Lecture notes: designing a minibinder against an amidase surface

The most distinctive residue of this site is a phenylalanine in a target loop, an aromatic side chain that a binder can cover with nonpolar groups of its own. The target is an N-acetylmuramoyl-L-alanine amidase from Alphaproteobacteria, or perhaps one domain of it; such enzymes cut the bond between sugar and peptide in the bacterial cell wall. Every structure and every outcome below is computed, and none has been measured.

Target sequence: MKIITGKHSPNFNDRKSHIDIIVIHYTGMKSEHEALDHLCNKSSKVSSHYLINFLGGIYSLVDEEKRAWHAGVSCWNGDNDINSSSIGIELENPGHDFGYKPFTNPQMVSLESLIRYLISKYNIPLHNIVGHSDIAPLRKKDPGELFDWKRLAKKNLSIWPKKSSVNPFNNICIGEKSKSVLEVQEALSDIGYKINKDGYFGNETQLVLKAFQRRFGSGKFDGYFDNITGMLIHSIKSLTKI
Starting binder, 77 residues: MSKLPPGNYTLTIWVEKGEDHLNIKLEDEDGNLIVLTQKPLSDDIPVEEAVDMVIKTVAEYYGIKNLKVKVDLKGLQ

The two are predicted to dock like this:
């Protein structure tokens, strides 16, 4: 795995926790040049450890032992300082605002090599290979529904729901307040999502379901609960309890 | 913006003497610079295969139908 050298971000500080999470982002910008300028500009107050351009070139922008500023307001498994506990990887992609498109095969090949290296170095659990939208579901969509999580899981670089499963949840609808909604909220919380466990299927629960479905829903991410969504939540919860 | 308008584009790929990476430049028919970047060479992949991958990926990523390609690998000698 070869790194493009000569680009560094000044936007970092000292970590306060061990590295045990990888967060995958997209740049949401029109070019590599704009993304690098933004991530390396002192005034932007943002950075990432790595950027992978659309040709699969890897930049190392912030030393792994330093806290890069990539996660923003976020939470995962009750951890509210994801910058401190994670490695941030930016994939060059225009994002939803500028013509969202599939990630290139060279990008995915480079990403797989990088994730394998980081998992081995820091002993990162596979369920902690997550998207920005997983740790910040109310405000972020990246890496988005075209990111191939199943491809990563086939190489033991992430998790993917089991082929056969049951839906242990009762059906629930938007606007419902019930014990059944609470049970789904508890399951999403057990997976790692920050979610109010109030038994009310409101906007927050819908956005968390959208984030989950973007990752595991195979093209469905409307934030509505159905039998398939219940099966997927149950399967993923079982994979994260190890 | 992620897809480019129909037109004739020129992709130039070269290696400078002493460098271990491809230099990559994409220009529109007026000579305006669209991409200027690098790709490190790998010992695991023949350079010709790396060049072919760059050509294919650039064309697909930008939706380019008419791509003129210039390759200069003399820096590897």
């Amino acid at each position: 795995m070869k790194i493009i050298t000569g680009k560094h971000s000044p936007n970092f500080n000292d970590r306060k926790s061990h590295i045990d999470i990888i967060v995958i982002h997209y740049t949401g910008m029109k070019s590599e040049h704009e993304a690098l300028d933004h991530l390396c500009n002192k005034s932007s107050k943002v950075s990432s450890h790595y950027l992978i351009n659309f040709l699969g070139g890897i930049y190392s922008l912030v030393d792994e032992e330093k806290r890069a500023w990539h996660a923003g307001v976020s939470c995962w498994n009750g951890d509210n300082d994801i910058n401190s506990s994670s490695i941030g990887i930016e994939l060059e992609n225009p994002g939803h605002d500028f013509g969202y498109k599939p990630f290139t095969n060279p990008q995915m090949v480079s990403l797989e090599s990088l994730i394998r290296y980081l998992i081995s170095k820091y002993n990162i659990p596979l369920h902690n290979i997550v998207g920005h939208s997983d740790i910040a579901p109310l405000r972020k969509k990246d890496p988005g529904e075209l990111f191939d999580w199943k491809r990563l899981a086939k190489k033991n670089l992430s998790i993917w729901p089991k082929k056969s499963s049951v839906n242990p949840f009762n059906n629930i609808c938007i606007g419902e307040k019930s014990k059944s909604v609470l049970e789904v909220q508890e399951a999403l919380s057990d997976i790692g999502y920050k979610i109010n466990k109030d038994g009310y299927f409101g906007n927050e629960t819908q956005l968390v379901l959208k984030a989950f479905q973007r990752r595991f829903g195979s093209g469905k991410f409307d934030g509505y609960f159905d039998n398939i969504t219940g099966m997927l939540i149950h399967s993923i919860k079982s994979l994260t309890k190890i | 913006m992620s897809k480019l308008p129909p037109g004739n584009y020129t992709l130039t790929i070269w290696v400078e003497k002493g460098e271990d990476h491809l230099n990559i430049k994409l220009e529109d028919e007026d000579g305006n610079l669209i991409v200027l970047t690098q790709k490190p060479l790998s010992d695991d992949i023949p350079v010709e295969e790396a060049v072919d991958m760059v050509i294919k990926t650039v064309a697909e990523y930008y939706g380019i139908k008419n791509l003129k390609v210039k390759v200069d690998l003399k820096g590897l000698q």

The phenylalanine is F54 of the target. Around it lie target residues L55, T104 and P106, with the lysines K2 and K101 and the acidic E32 nearby. The starting binder meets this surface with two elements. From its helix 1, V35's neighbors in space T57, V58, Y61 and Y62 pack on F54, while M53 packs on P106 and V54 on L55. From its strand 3, V35 packs on F54, T37 hydrogen-bonds to E32 and N53, and P40 packs on K2 and I4. Each step below is compared with the parent sequence, meaning the best design so far.

1. The first substitution is D43K, in a binder loop. D43 makes no steady contact with the target, so the step swaps a negative charge for a positive one at an idle position. Within the binder, the D43K change is predicted to leave affinity for the target about the same. K43 finds no steady contact either, which fits the flat result. The parent sequence stays as it is.

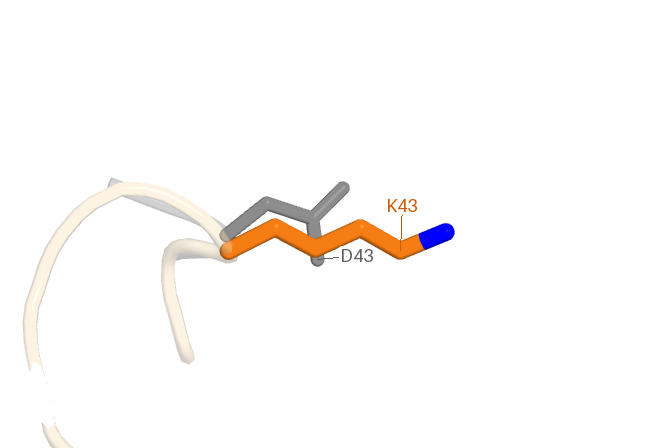
Close-up of D43K, with the old side chain in gray and the new one in orange; target residues are colored blue in these views, but none is close enough to be drawn here. Here and below, any dashes link polar atoms that lie close in one sampled model; a bond that most other predictions lack is treated as absent in the text.

2. The substitution is T37H, in strand 3. T37 is a small polar residue that hydrogen-bonds to the target's E32 and N53. Computed for T37H: much weaker binding to the target. The model no longer settles on a reliable placement, so there are no new contacts to read. Histidine is much bulkier than threonine, and the space here may not allow it. T37 is kept.

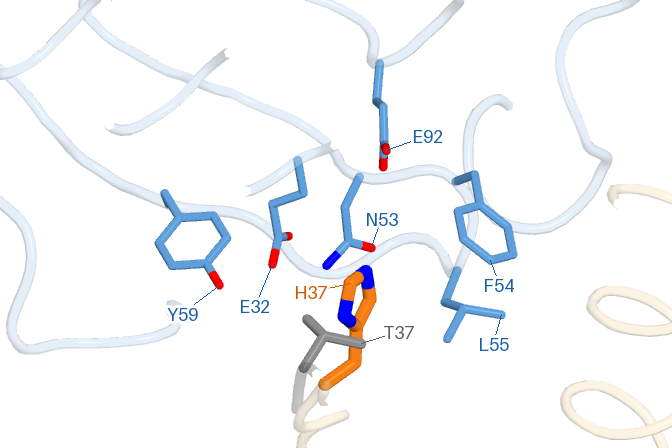
Close-up of T37H, with target residues E32, N53, F54, L55, Y59 and E92 drawn.

3. Two substitutions come together, I24W in strand 2 and L41W in a loop. I24 packs on the target's L55, and L41 hydrogen-bonds through its backbone to K2. If the binder undergoes this pair of changes, its complex with the target is predicted to form far less readily. No dependable arrangement of the complex emerges. Two large aromatic rings may be too much for the fit, but the step cannot say which one matters. Both are dropped.

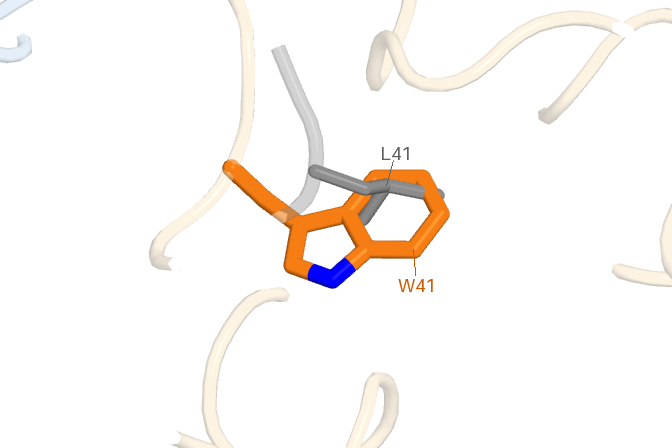
Close-up of L41W, the variant laid onto the earlier design's pose; no target residue is close enough to be drawn.

4. The substitution is T57F, in helix 1. T57 sits at the center of the helix contact, packing on the target's F54, L55, T104 and P106. Status of T57F: predicted affinity strongly diminished versus the parent sequence. The modelled complex loses its definite pose. A plausible reading is size, since a residue already touching four neighbors may have little room to grow into a phenylalanine. T57 remains.

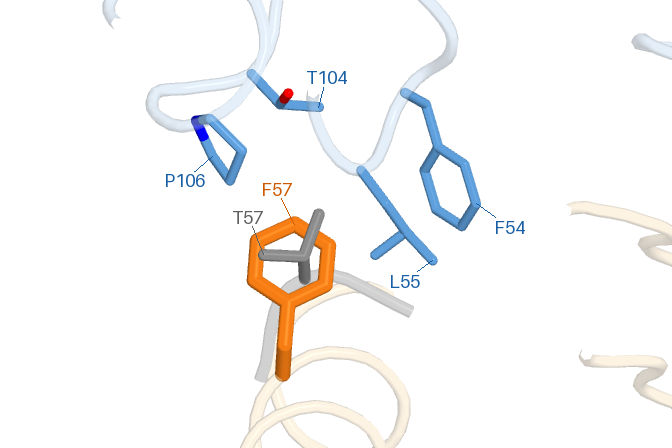
Close-up of T57F, with target residues F54, L55, T104 and P106 drawn.

5. Again two substitutions arrive together, M1F at the start of the chain and V54F in helix 1. M1 only grazes the target's K30, while V54 packs on L55. With M1F and V54F in place, predicted binding falls steeply. The model offers no trustworthy interface to inspect. Added bulk is a possible cause, though the blame cannot be divided between the two positions. The parent sequence is unchanged.

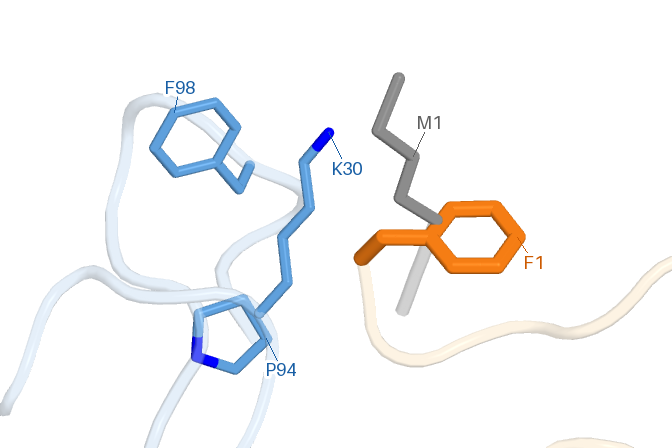
Close-up of M1F, the variant laid onto the earlier design's pose, with target residues K30, P94 and F98 drawn.

6. The substitution is Y62R, in helix 1. Y62 packs its aromatic ring on the target's F54. Within the binder, the Y62R change is predicted to decrease affinity for the target by a large margin. The complex can no longer be placed with confidence. Arginine replaces an aromatic ring with a charged, flexible chain, probably a poorer partner for F54, and the target's K101 is also positive and nearby. Y62 stays.

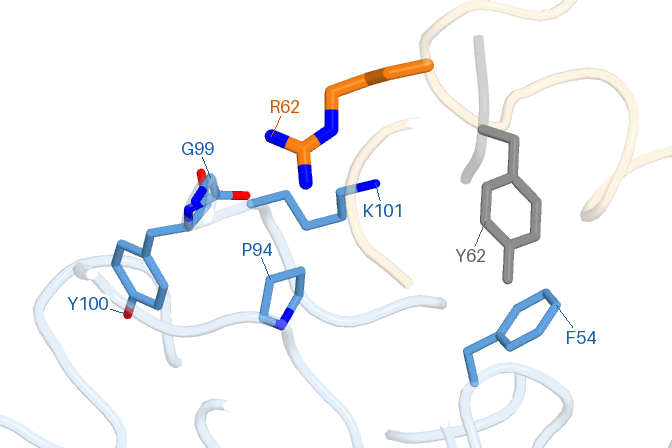
Close-up of Y62R, the variant laid onto the earlier design's pose, with target residues F54, P94, G99, Y100 and K101 drawn.

7. The pair here is I24Y in strand 2 and K39E in strand 3. I24 packs on the target's L55, and the K39 side chain hydrogen-bonds to the backbone of that same L55. Computed for I24Y with K39E: much weaker binding to the target. No clear pose survives. K39E reverses a charge and I24Y adds a larger, polar ring; either could be responsible, and the step does not separate them. Neither is kept.

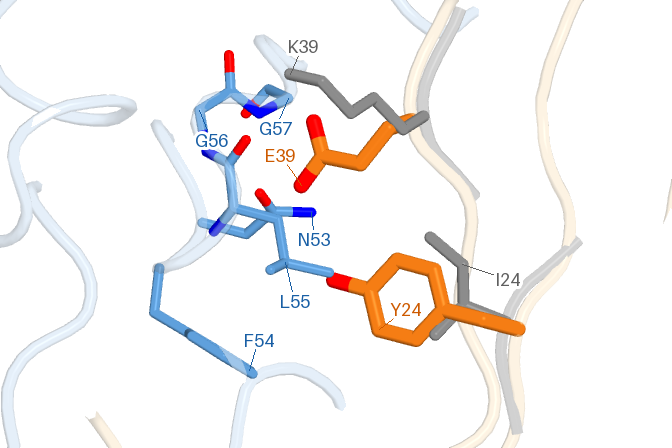
Close-up of K39E and I24Y, the variant laid onto the earlier design's pose, with target residues N53, F54, L55, G56 and G57 drawn.

8. The pair is K39L in strand 3 and A50T in helix 1. K39 makes the hydrogen bond to the L55 backbone just described, while A50 has no steady contact. If the binder undergoes both changes, its complex with the target is predicted to form more readily. L39 now packs on the target's G56 and P106, and T50 still touches nothing steadily. The whole pose shifts: H21 gains packing on K2 and T37 on L55, while S2 loses its contacts with G99 and K101, and I24 its packing on L55. A nonpolar side chain suits the nonpolar P106, which may help, but the two edits are not tested apart. Both are carried forward.

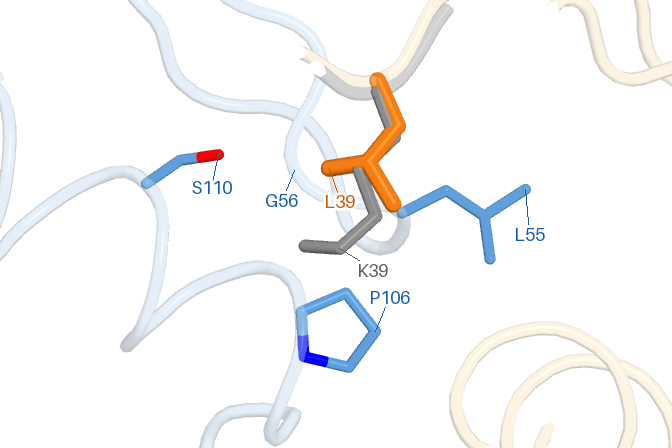
Close-up of K39L, the old binder laid onto the new pose, with target residues L55, G56, P106 and S110 drawn.

9. The substitution is T37E, back in strand 3. In the shifted pose T37 hydrogen-bonds to the target's N53 and packs on L55. Status of T37E: predicted affinity diminished versus the parent sequence. E37 keeps a hydrogen bond to N53 and packs on E32, N53 and F54, but its negative charge now lies close to two others, E32 and E92. Repulsion between like charges is the likely cost. The pose also shifts, and L39 loses its packing on G56 and P106. T37 is retained.

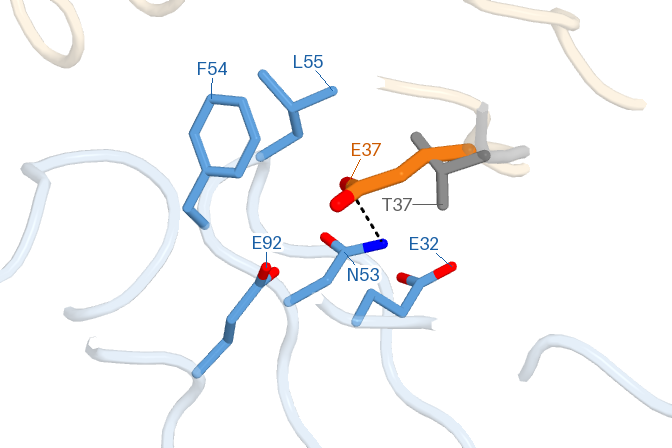
Close-up of T37E, the old binder laid onto the new pose, with target residues E32, N53, F54, L55 and E92 drawn.

10. The substitution is Q38H, next along strand 3. Q38 makes only slight contact with the target's K2, I4, G56 and G57. With Q38H in place, predicted binding falls. Yet H38 packs on K2, and its backbone hydrogen-bonds with the backbone of G57, so on paper it gains contacts. The contacts do not explain the loss, a reminder that counting them is not enough. Q38 stays.

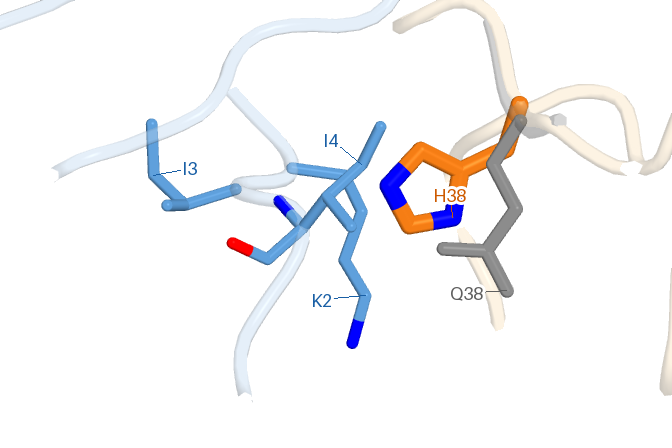
Close-up of Q38H, with target residues K2, I3 and I4 drawn.

11. The substitution is V35L, in strand 3. In the current parent sequence V35 only lightly touches the target's L55. Within the binder, the V35L change is predicted to increase affinity for the target. L35 packs on F54, and its longer nonpolar side chain probably covers that ring better. The pose shifts too: T37 exchanges its hydrogen bond to N53 for one to E32, P40 packs on I4, and the L41 backbone again hydrogen-bonds to K2. V35L joins K39L and A50T in the parent sequence.

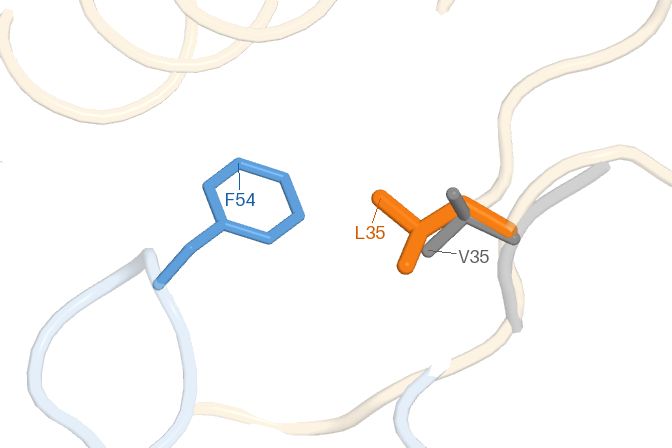
Close-up of V35L, the old binder laid onto the new pose, with target residue F54 drawn.

12. The substitution is T57G, at the helix position seen in step 4. T57 still packs on the target's F54, L55, T104 and P106. Computed for T57G: much weaker binding to the target. G57 only brushes F54 and L55. With no side chain, glycine leaves the contact largely empty, and it also tends to loosen a helix. T57 is kept.

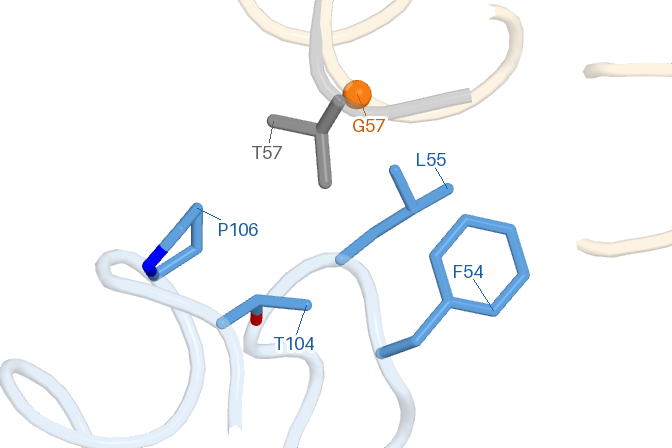
Close-up of T57G, with target residues F54, L55, T104 and P106 drawn.

13. The substitution is D20G, in a loop. D20 lies at the edge of the interface, in faint contact with the target's K2. If the binder undergoes D20G, its complex with the target is predicted to form about as readily. G20 has no steady contact, so little seems to be lost because little was there. The parent sequence keeps D20.

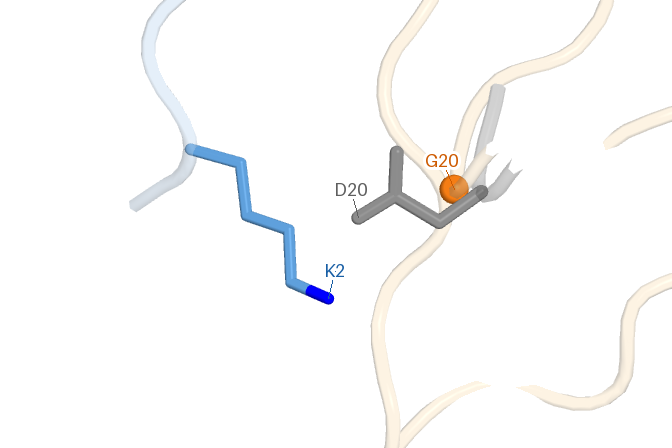
Close-up of D20G, with target residue K2 drawn.

14. The substitution is S42Q, in the loop after strand 3. S42 makes no steady contact with the target. Status of S42Q: predicted affinity improved over the parent sequence. Q42 packs on K2 and its side chain hydrogen-bonds to the K2 backbone. Nearby, D43 now forms a salt bridge with K2, and P40 adds packing on I3. The longer polar side chain likely reaches what serine cannot. S42Q is carried forward.

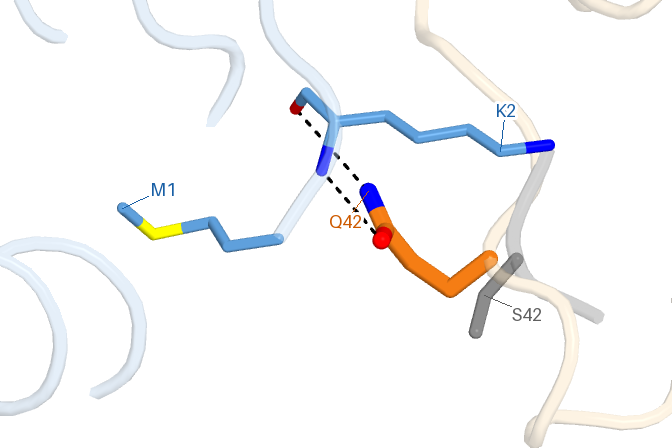
Close-up of S42Q, with target residues M1 and K2 drawn.

15. The pair is P40F in strand 3 and M53W in helix 1. P40 packs on the target's K2, I3 and I4, and M53 packs on P106. With P40F and M53W in place, predicted binding falls sharply. The model finds no firm pose. Both replacements are larger and aromatic, so crowding is a reasonable guess, but the two effects cannot be told apart. Both original residues stay.

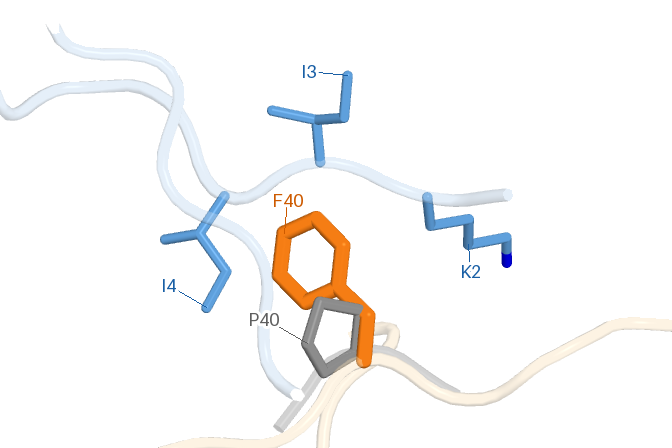
Close-up of P40F, with target residues K2, I3 and I4 drawn.

16. The substitution is V58I, in helix 1. V58 packs on the target's F54. Within the binder, the V58I change is predicted to leave affinity for the target about the same. I58 packs on F54 and also reaches L55, but this small nonpolar addition brings no clear gain. V58 is retained.

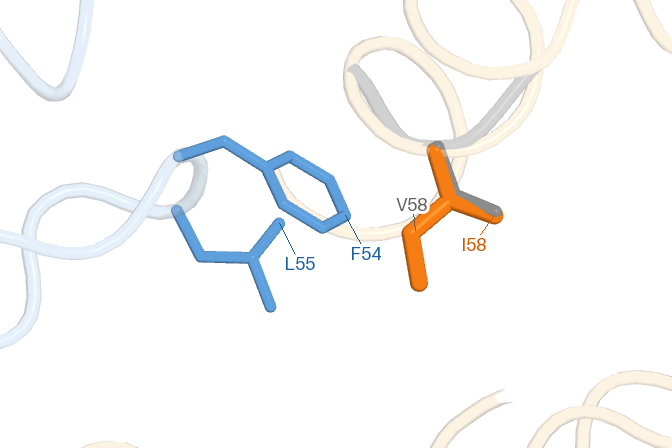
Close-up of V58I, with target residues F54 and L55 drawn.

The best design is therefore the starting binder with V35L, K39L, S42Q and A50T, and it is predicted to bind far better than the start, through a confidently modelled interface.

Final binder: MSKLPPGNYTLTIWVEKGEDHLNIKLEDEDGNLILLTQLPLQDDIPVEETVDMVIKTVAEYYGIKNLKVKVDLKGLQ

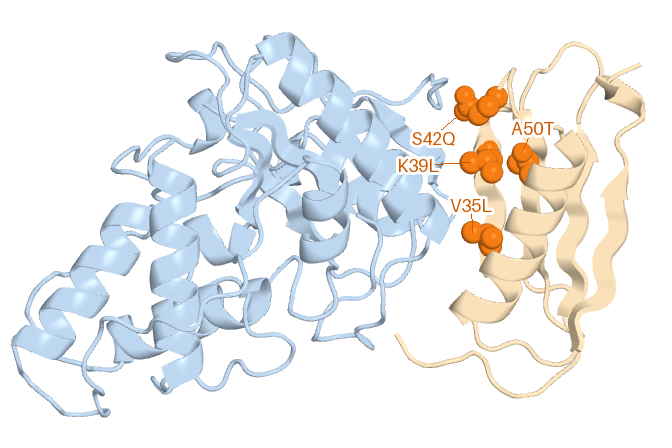
The whole final complex, target in pale blue and binder in pale orange, with the side chains that differ from the start shown as orange spheres.

What does this target want from a binder? The predictions favor a nonpolar and aromatic cover over F54, supplied by L35 in strand 3 and by T57, V58, Y61 and Y62 in helix 1. Position 57 wants a mid-sized side chain: phenylalanine and glycine both fare far worse. Position 58 accepts valine or isoleucine alike, and position 62 favors tyrosine over arginine. Position 37, facing E32, favors a small, uncharged polar residue; histidine and glutamate both lose there. At position 39, leucine appears in a better design and glutamate in a much worse one, but each came with a second edit, so the preference for a nonpolar residue is provisional.

Around K2, the predictions favor a long polar side chain at position 42. In the final model D20 and D43 both form salt bridges with K2. Replacing either made little difference, but those tests came before Q42 was present, so their present value is open. Finally, be wary of large aromatic residues at positions 24, 40, 41, 53 and 54. Every such attempt fails badly in the model, though always in company with another edit, so this is a caution and not a rule.